Q: The target is a CDC48 N-terminal subdomain domain-containing protein: MAKKPYKELLGNRIYVNVPKKDESKIIVDENTKEALQREMLKKMSKLKVYDVGDIVKNVKVGDTVLVDPGKLKDAMVIPLSDDKDVLLVSPFDILHVW

The starting binder is an antibody Fv: VH: EVQLQQSGPELVKPGASVKMSCKASGYSITAGTMHWVKQKPGQGLEWIGFIKPHRGKAKYNEKFKGKATLTSDKSSSTAYMELSSLTSKDSAVYYCARMNVLGLGLDYWGQGTTLTVSS VL: DVLMTQTPLSLPVSLGDQASISCRSSQSLLDSDGDTNLEWYLQKPGQSPKLLIYKASNRDSGVPDRFSGSGSGTDFTLKISRVEAEDLGVYYCFQTLQEPYTFGGGTKLEIK

Predicted starting complex, target first:
């Protein structure tokens, strides 16, 4: 979609998109709670790969991956531009590609 | 091995300012947001605000606007809170606490910094 | 501001009892993403608070399964199925739906 704001990700590194967050939280009725929560859990378990480092072999840009949740919560947030953040993860923390 | 190490106790006079620190080790300070919480002796918890270290932006509980200033330094992995125009009402234990990048609660806490403002 | 009301203020128990702590919010804590923005913390004597439950019902890593959170909308409950000595202290609920984020007043779990 957009051009990357940098030339190349180096090494054994992967950028994944931050799970969508609603900056303007809106109170919803209880009738839709379970459906919304189920969809959010799916988003947390399916993260899209934004970029891969030059030596990464088994994961490619555009893949959807499951990252170890224990490692994901401590992932660095990298601000790429004014309106784009990504999470930095290691290939070793990827449990599988979907 | 994750630790939030806060600066030591402070004894100060009314009208002064104090700047306390919260050093993160075992994880990157840019992994989530850093929150600050006040607890007066024998009382409950009160949320002060947070800073996003990856962007250097802070948000405040309105009760603490003008009282508290939150900053961070990524290179030293340290968050700071400055409290100004101190009064006896500011005497409390102050905690830093990290909310993770997934927003799943305040999962790491510092040991607290005790501030005593003597009259 | 979202007001968080905890009951009881003090809950005396014997070891091995079941305990139940209530938290009520002045408005629904359910957001548009389907998350209930309610957390539970335990502060043991002389210690910092520790996260127990996030999103109303999910235990943080390492929290024993005798702790369970439930509730929806404005009414929330933390249950401890078999109280142990290490569970004693003050329990706080906390909402992160709307700034300023607010804690409940606390519930002291103590021995009869």
């Amino acid at each position: 979609m957009a051009k990357k704001p940098y030339k190349e990700l180096l090494g054994n590194r992967i950028y994944v998109n931050v799970p969508k967050k609603d900056e303007s939280k809106i109170i919803v009725d209880e009738n839709t709670k379970e459906a919304l929560q189920r969809e959010m859990l799916k988003k947390m378990s399916k993260l899209k790969v934004y970029d891969v480092g030059d030596i990464v072999k088994n994961v490619k840009v555009g893949d959807t991956v499951l990252v170890d949740p224990g490692k994901l919560k401590d992932a660095m947030v990298i601000p790429l531009s004014d309106d784009k953040d990504v999470l930095l993860v290691s290939p070793f923390d990827i449990l599988h590609v979907w | 091995e994750v630790q939030l190490q806060q600066s030591g106790p402070e004894l100060v006079k009314p009208g002064a300012s104090v700047k306390m620190s919260c050093k993160a080790s075992g994880y990157s300070i840019t992994a989530g947001t850093m929150h600050w919480v006040k607890q007066k002796p024998g009382q409950g918890l009160e949320w002060i605000g947070f800073i996003k270290p990856h962007r250097g932006k802070a948000k405040y509980n309105e009760k603490f606007k003008g009282k508290a200033t939150l900053t961070s330094d990524k290179s030293s992995s340290t968050a700071y809170m400055e409290l100004s125009s101190l009064t006896s009402k500011d005497s409390a234990v102050y905690y830093c606490a990290r909310m993770n990048v997934l927003g799943l609660g305040l999962d790491y806490w510092g040991q607290g910094t005790t501030l005593t403002v003597s009259s | 501001d979202v007001l968080m009301t905890q009951t009881p203020l003090s809950l005396p128990v014997s070891l091995g009892d079941q305990a139940s702590i209530s938290c009520r919010s002045s408005q629904s804590l359910l957001d548009s993403d389907g998350d209930t923005n309610l957390e539970w913390y335990l502060q043991k004597p002389g210690q910092s608070p520790k996260l127990l439950i996030y999103k109303a019902s999910n235990r943080d890593s390492g929290v024993p399964d005798r702790f369970s959170g439930s509730g929806s909308g404005t009414d929330f409950t933390l249950k401890i199925s078999r109280v142990e000595a290490e569970d004693l202290g003050v329990y706080y609920c906390f909402q992160t739906l709307q700034e300023p984020y607010t804690f409940g007043g606390g519930t002291k779990l103590e021995i009869k």

Where do they meet?

A: The heavy chain (HC) covers target K73 through D85, while the light chain (LC) lies along target D22 to M40. Binder residues carry HC or LC and are numbered sequentially along each chain. All structures and binding changes here are computed, with none measured.

Q: Is the LC G34L variant predicted to bind less well than the starting design?

A: No, just as well. In CDR-L1, glycine grazes target K33, L36 and Q37, whereas leucine rests against V28, L36, Q37 and M40. The added packing brings no evident gain, so glycine stays.

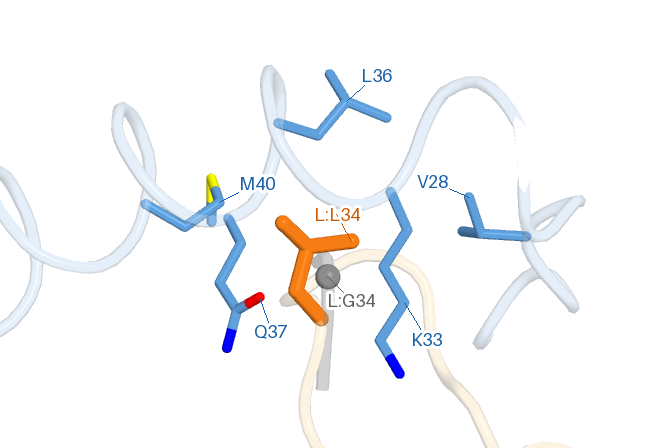
LC G34L near target V28, L36, Q37 and M40, with the old residue gray, the new orange and the target blue. Throughout, dashed lines are the polar contacts of just the one model drawn; a bond that most other predictions lack is treated as absent in the text.

Q: Would HC V101P make a stronger or weaker predicted binder?

A: Stronger, and it becomes the parent, the design that further mutations build on. Both residues meet target K73 from CDR-H3. LC D33 gains contact with target K21, while LC L30 loses V28 and LC S32 loses contacts with D22 and I26. Proline may stiffen the loop, but the contacts offer no clear explanation.

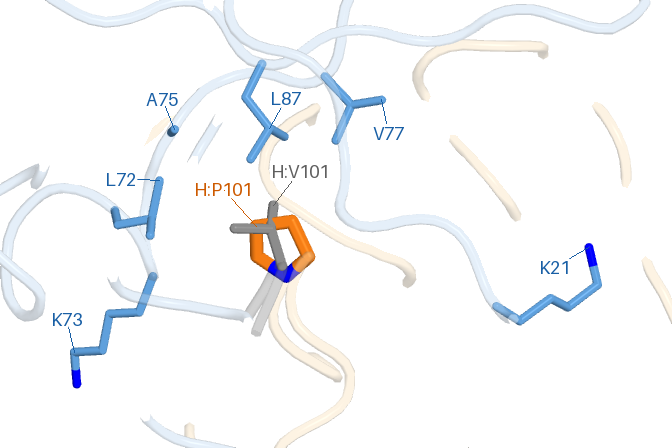
HC V101P near target K73, V77 and L87.

Q: With HC A31G and HC P101I, would modelled binding get stronger?

A: No, it would weaken sharply. In the parent, HC A31 in CDR-H1 touches target D74, and HC P101 touches K73. The variant cannot be placed reliably. Both mutations could loosen their loops, but their effects are inseparable here.

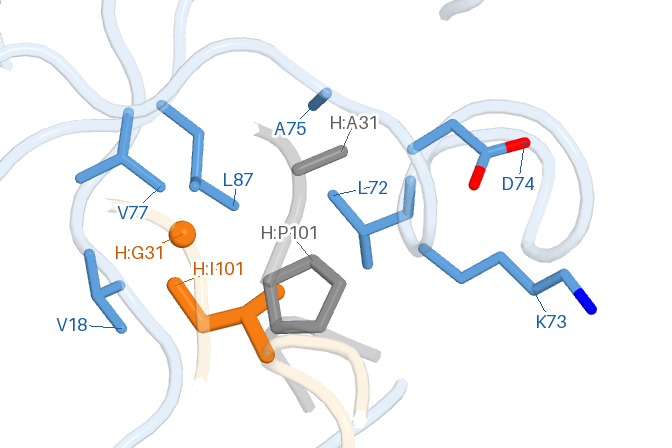
HC A31G and HC P101I near target K73, D74 and V77.

Q: Claim: HC H54Y is a better predicted binder than the parent. Agree or disagree?

A: Agree, and it is carried forward. Either ring lies against target V77 from CDR-H2. The larger tyrosine may cover that hydrophobic side chain better, though it gains no new partner.

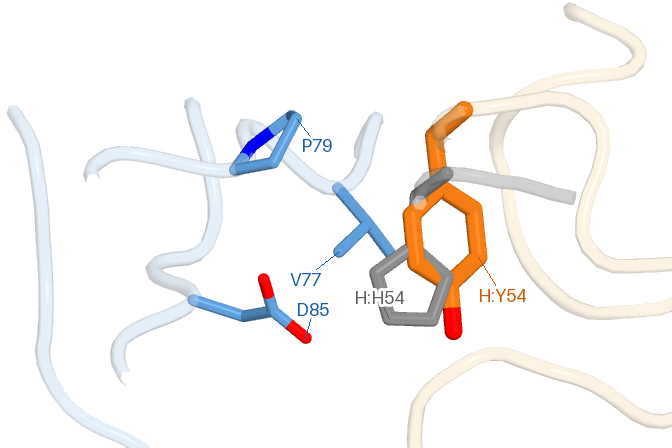
HC H54Y beside target V77, P79 and D85.

Q: Is HC R98K with HC N100M expected to bind less well?

A: Yes, far less well, with no dependable pose. In CDR-H3, HC R98 forms a salt bridge with target D74 and a hydrogen bond to the K73 backbone, while HC N100 skims K73. Lysine keeps the charge but may not reproduce arginine's bonding geometry; methionine could also be responsible.

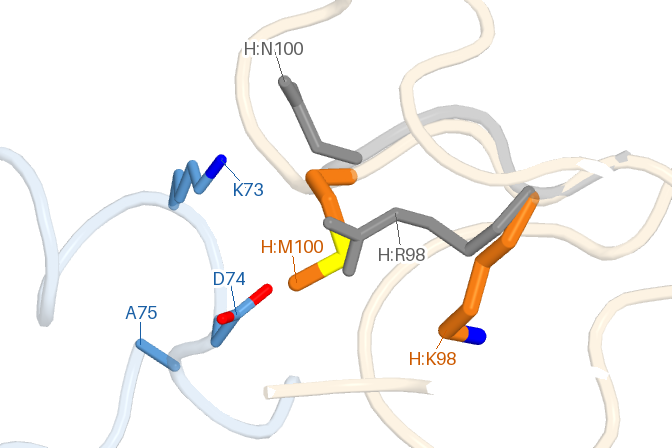
HC R98K and HC N100M overlaid on the parent's pose, near target K73 and D74.

Q: Would you expect LC Y54V to bind more strongly or more weakly?

A: Neither; the prediction is comparable, and the parent stands. Neither residue at this framework position touches the target consistently, which may explain the indifference.

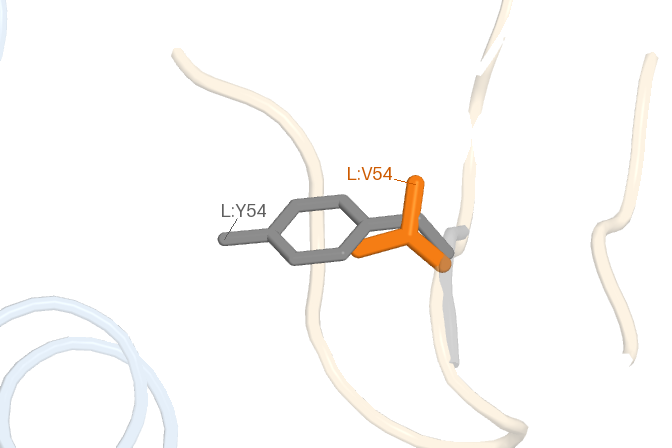
LC Y54V, with the parent overlaid on the new pose and no target residue nearby.

Q: If the binder carried HC D107G, would computed binding strengthen?

A: No, it would weaken. This CDR-H3 aspartate only brushes target K73 in the parent, and glycine makes no lasting contact. Although HC P101 gains target V77, HC Y108 loses its hydrogen bond and packing with D74. The aspartate may help position its neighbor.

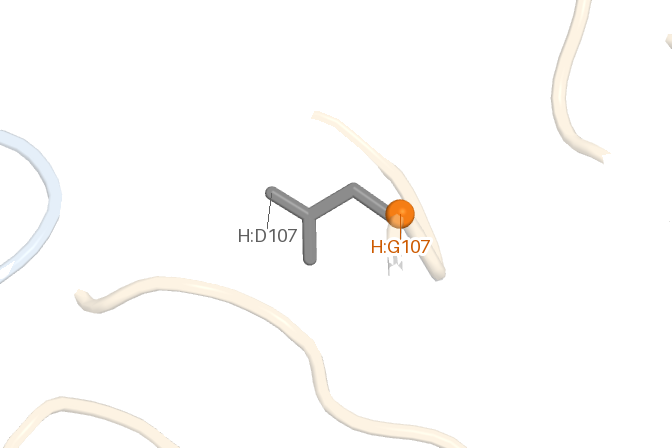
HC D107G, with the parent overlaid on the new pose and no target residue nearby.

Q: Claim: HC N100D with LC D33Q improves predicted binding. Agree?

A: Disagree; it is far worse, and no trustworthy pose emerges. In the parent, HC N100 grazes target K73 and LC D33 meets K21. Adding negative charge near target D74, or removing it beside K21, might hurt, but neither mutation is isolated.

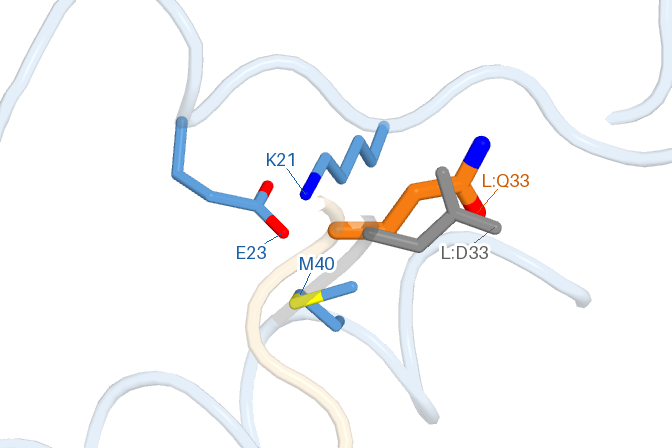
LC D33Q overlaid on the parent's pose, near target K21, E23 and M40.

Q: Does HC A31Y bind less well in the prediction?

A: Yes, much less well. Alanine's methyl group fits against target D74, while the tyrosine variant has no reliable placement. An aromatic ring probably needs more room than this spot offers.

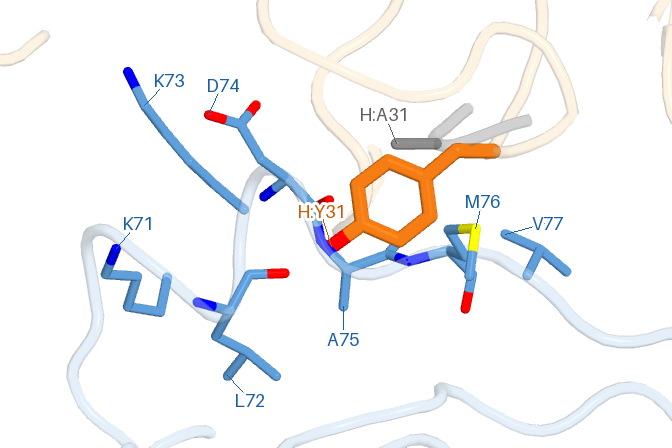
HC A31Y overlaid on the parent's pose, near target K73, D74 and M76.

Q: Would HC D107Q with HC Y108T be stronger or weaker, as modelled?

A: Weaker. Neither new residue holds a target contact, so HC Y108's hydrogen bond and packing with target D74 disappear. Threonine's hydroxyl presumably cannot reach as far, although losing HC D107 may also contribute. Extra CDR-H3 packing against target K73 and V77 does not compensate.

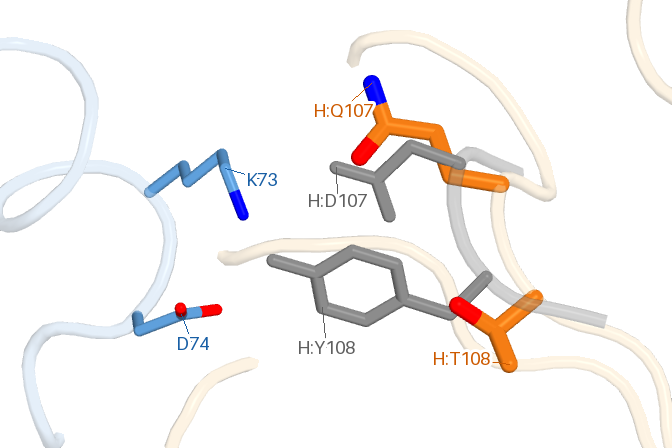
HC D107Q and HC Y108T near target K73 and D74.

Q: Would HC L102V strengthen predicted binding?

A: No, it would stay about the same, so leucine remains. Both side chains reach target M44 and L72 from CDR-H3. The pose shifts and HC N100 settles against target K73, suggesting that the interface can adjust to a shorter hydrophobic residue.

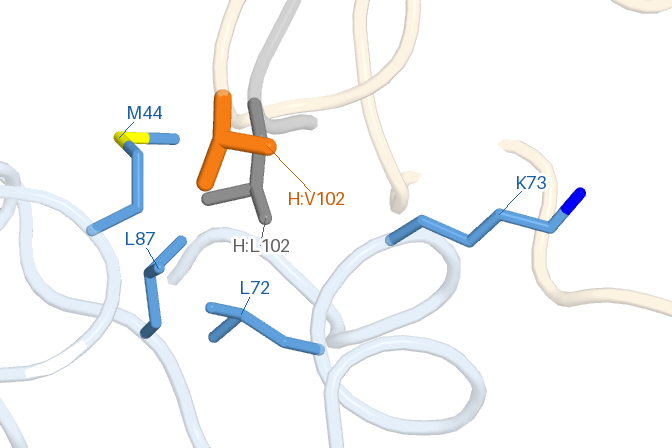
HC L102V beside target M44 and L72.

Q: Claim: LC D33K is the better binder by prediction. Agree or disagree?

A: Disagree; it is about equal and is not kept. Aspartate lies against target K21. In a shifted pose, lysine hydrogen-bonds to the K20 backbone and touches D22. This target loop carries both charges, which may let it accommodate either.

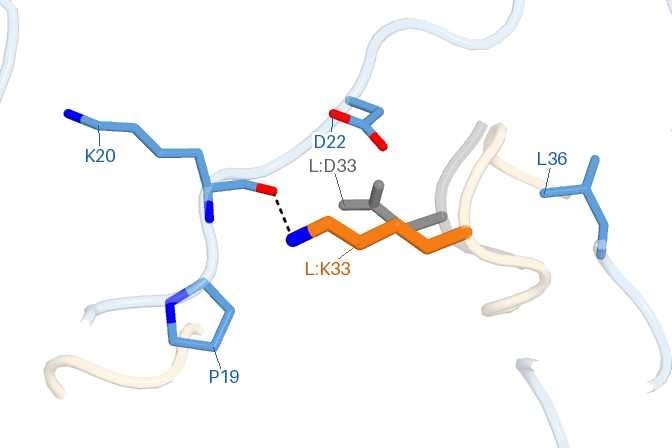
LC D33K near target K20 and D22, with the parent overlaid on the new pose.

Q: Is HC R55Y predicted to bind less well than the parent?

A: Yes, by a large margin, and its pose is uncertain. From CDR-H2, arginine lies along target P79 and D82, hydrogen-bonds to the S81 backbone and forms a salt bridge with D85. Neutral, rigid tyrosine seems poorly suited to this acidic stretch.

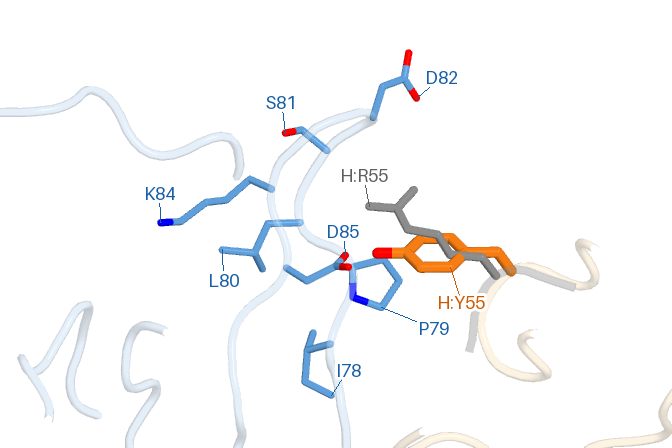
HC R55Y overlaid on the parent's pose, near target P79, S81, D82 and D85.

Q: Would the reversion HC P101V give a stronger or weaker computed binder?

A: Neither; it is comparable, and proline stays. Valine keeps the contact with target K73 and adds V77 and L87, while HC N100 and HC L102 also meet K73. Proline's earlier advantage does not reappear with HC Y54 present, so it is hardly essential.

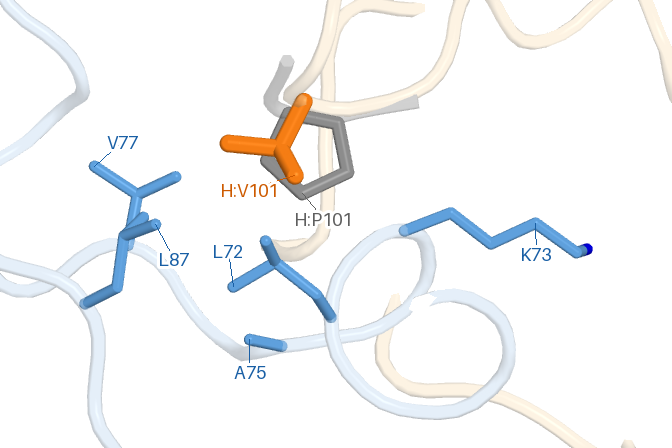
HC P101V near target K73, V77 and L87.

Q: With HC L104E and LC L30F, would predicted binding get stronger?

A: Yes, and both enter the parent. LC L30 has no steady partner, whereas phenylalanine lies against the target helix at K33, L36 and Q37. In CDR-H3, HC L104 presses against target M44, which glutamate only skims. The pose shifts, bringing HC N100 onto target K73 and HC P101 onto V77. The aromatic packing is a plausible cause, but neither mutation can be credited alone.

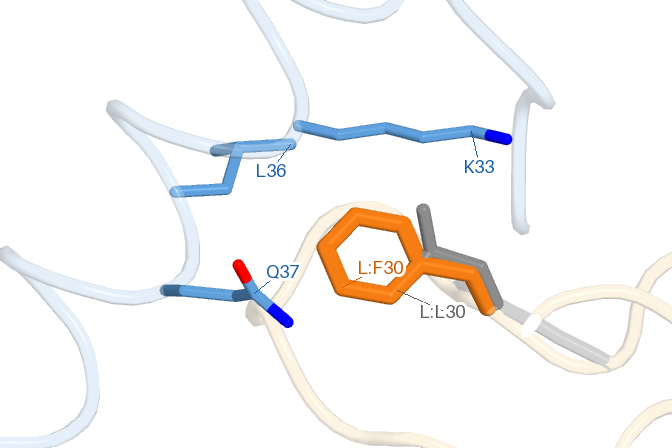
LC L30F near target K33, L36 and Q37, with the previous parent overlaid on the new pose.

Q: Claim: HC A31V improves on this parent's modelled binding. Agree?

A: Disagree; it is far worse. Valine still touches target D74, but HC R98 loses its hydrogen bond to the K73 backbone and HC Y108 loses its bond to D74. The branched side chain may disturb that network, outweighing new contacts from HC R55 to target D82 and HC L102 to K73.

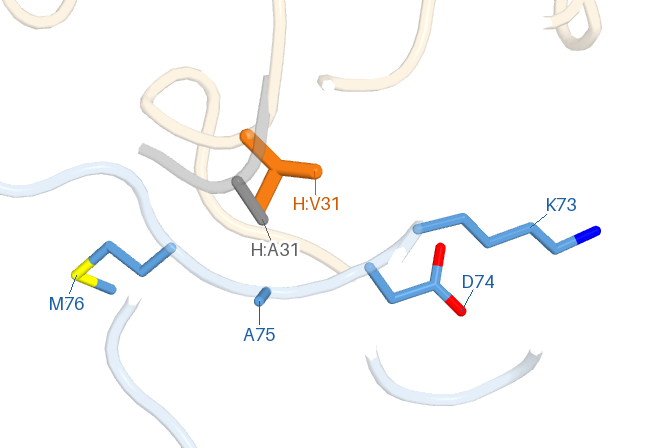
HC A31V beside target K73, D74 and M76.

Q: Which design comes out best overall?

A: The one carrying HC H54Y, HC V101P, HC L104E and LC L30F. It is predicted to bind far better than the start, with moderate confidence in its interface: VH: EVQLQQSGPELVKPGASVKMSCKASGYSITAGTMHWVKQKPGQGLEWIGFIKPYRGKAKYNEKFKGKATLTSDKSSSTAYMELSSLTSKDSAVYYCARMNPLGEGLDYWGQGTTLTVSS VL: DVLMTQTPLSLPVSLGDQASISCRSSQSLFDSDGDTNLEWYLQKPGQSPKLLIYKASNRDSGVPDRFSGSGSGTDFTLKISRVEAEDLGVYYCFQTLQEPYTFGGGTKLEIK

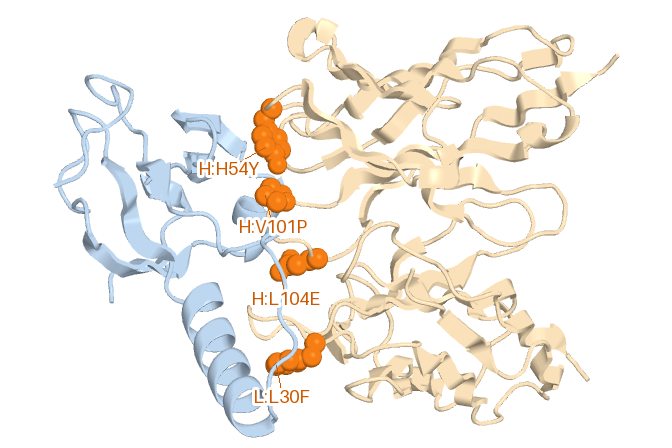
The final complex, with the target pale blue, the binder pale orange and the mutated side chains as orange spheres.

Q: What does this target want from a binder?

A: The predictions favor arginines facing its aspartates: HC R55 at D85 and HC R98 at D74, though the latter is only changed in a pair. Around target D74, they also favor a small alanine at HC 31 and a hydrogen-bonding tyrosine at HC 108, apparently supported by HC D107.

For packing, they favor tyrosine at HC 54 against target V77, proline or valine at HC 101, and leucine or valine at HC 102 against M44 and L72. Phenylalanine at LC 30, on the target helix, is favored together with HC E104. LC 33, 34 and 54 tolerate the substitutions tried.

They argue against adding bulk at HC 31, trading HC R55 for tyrosine, or stripping away HC D107 just because its own contact is slight.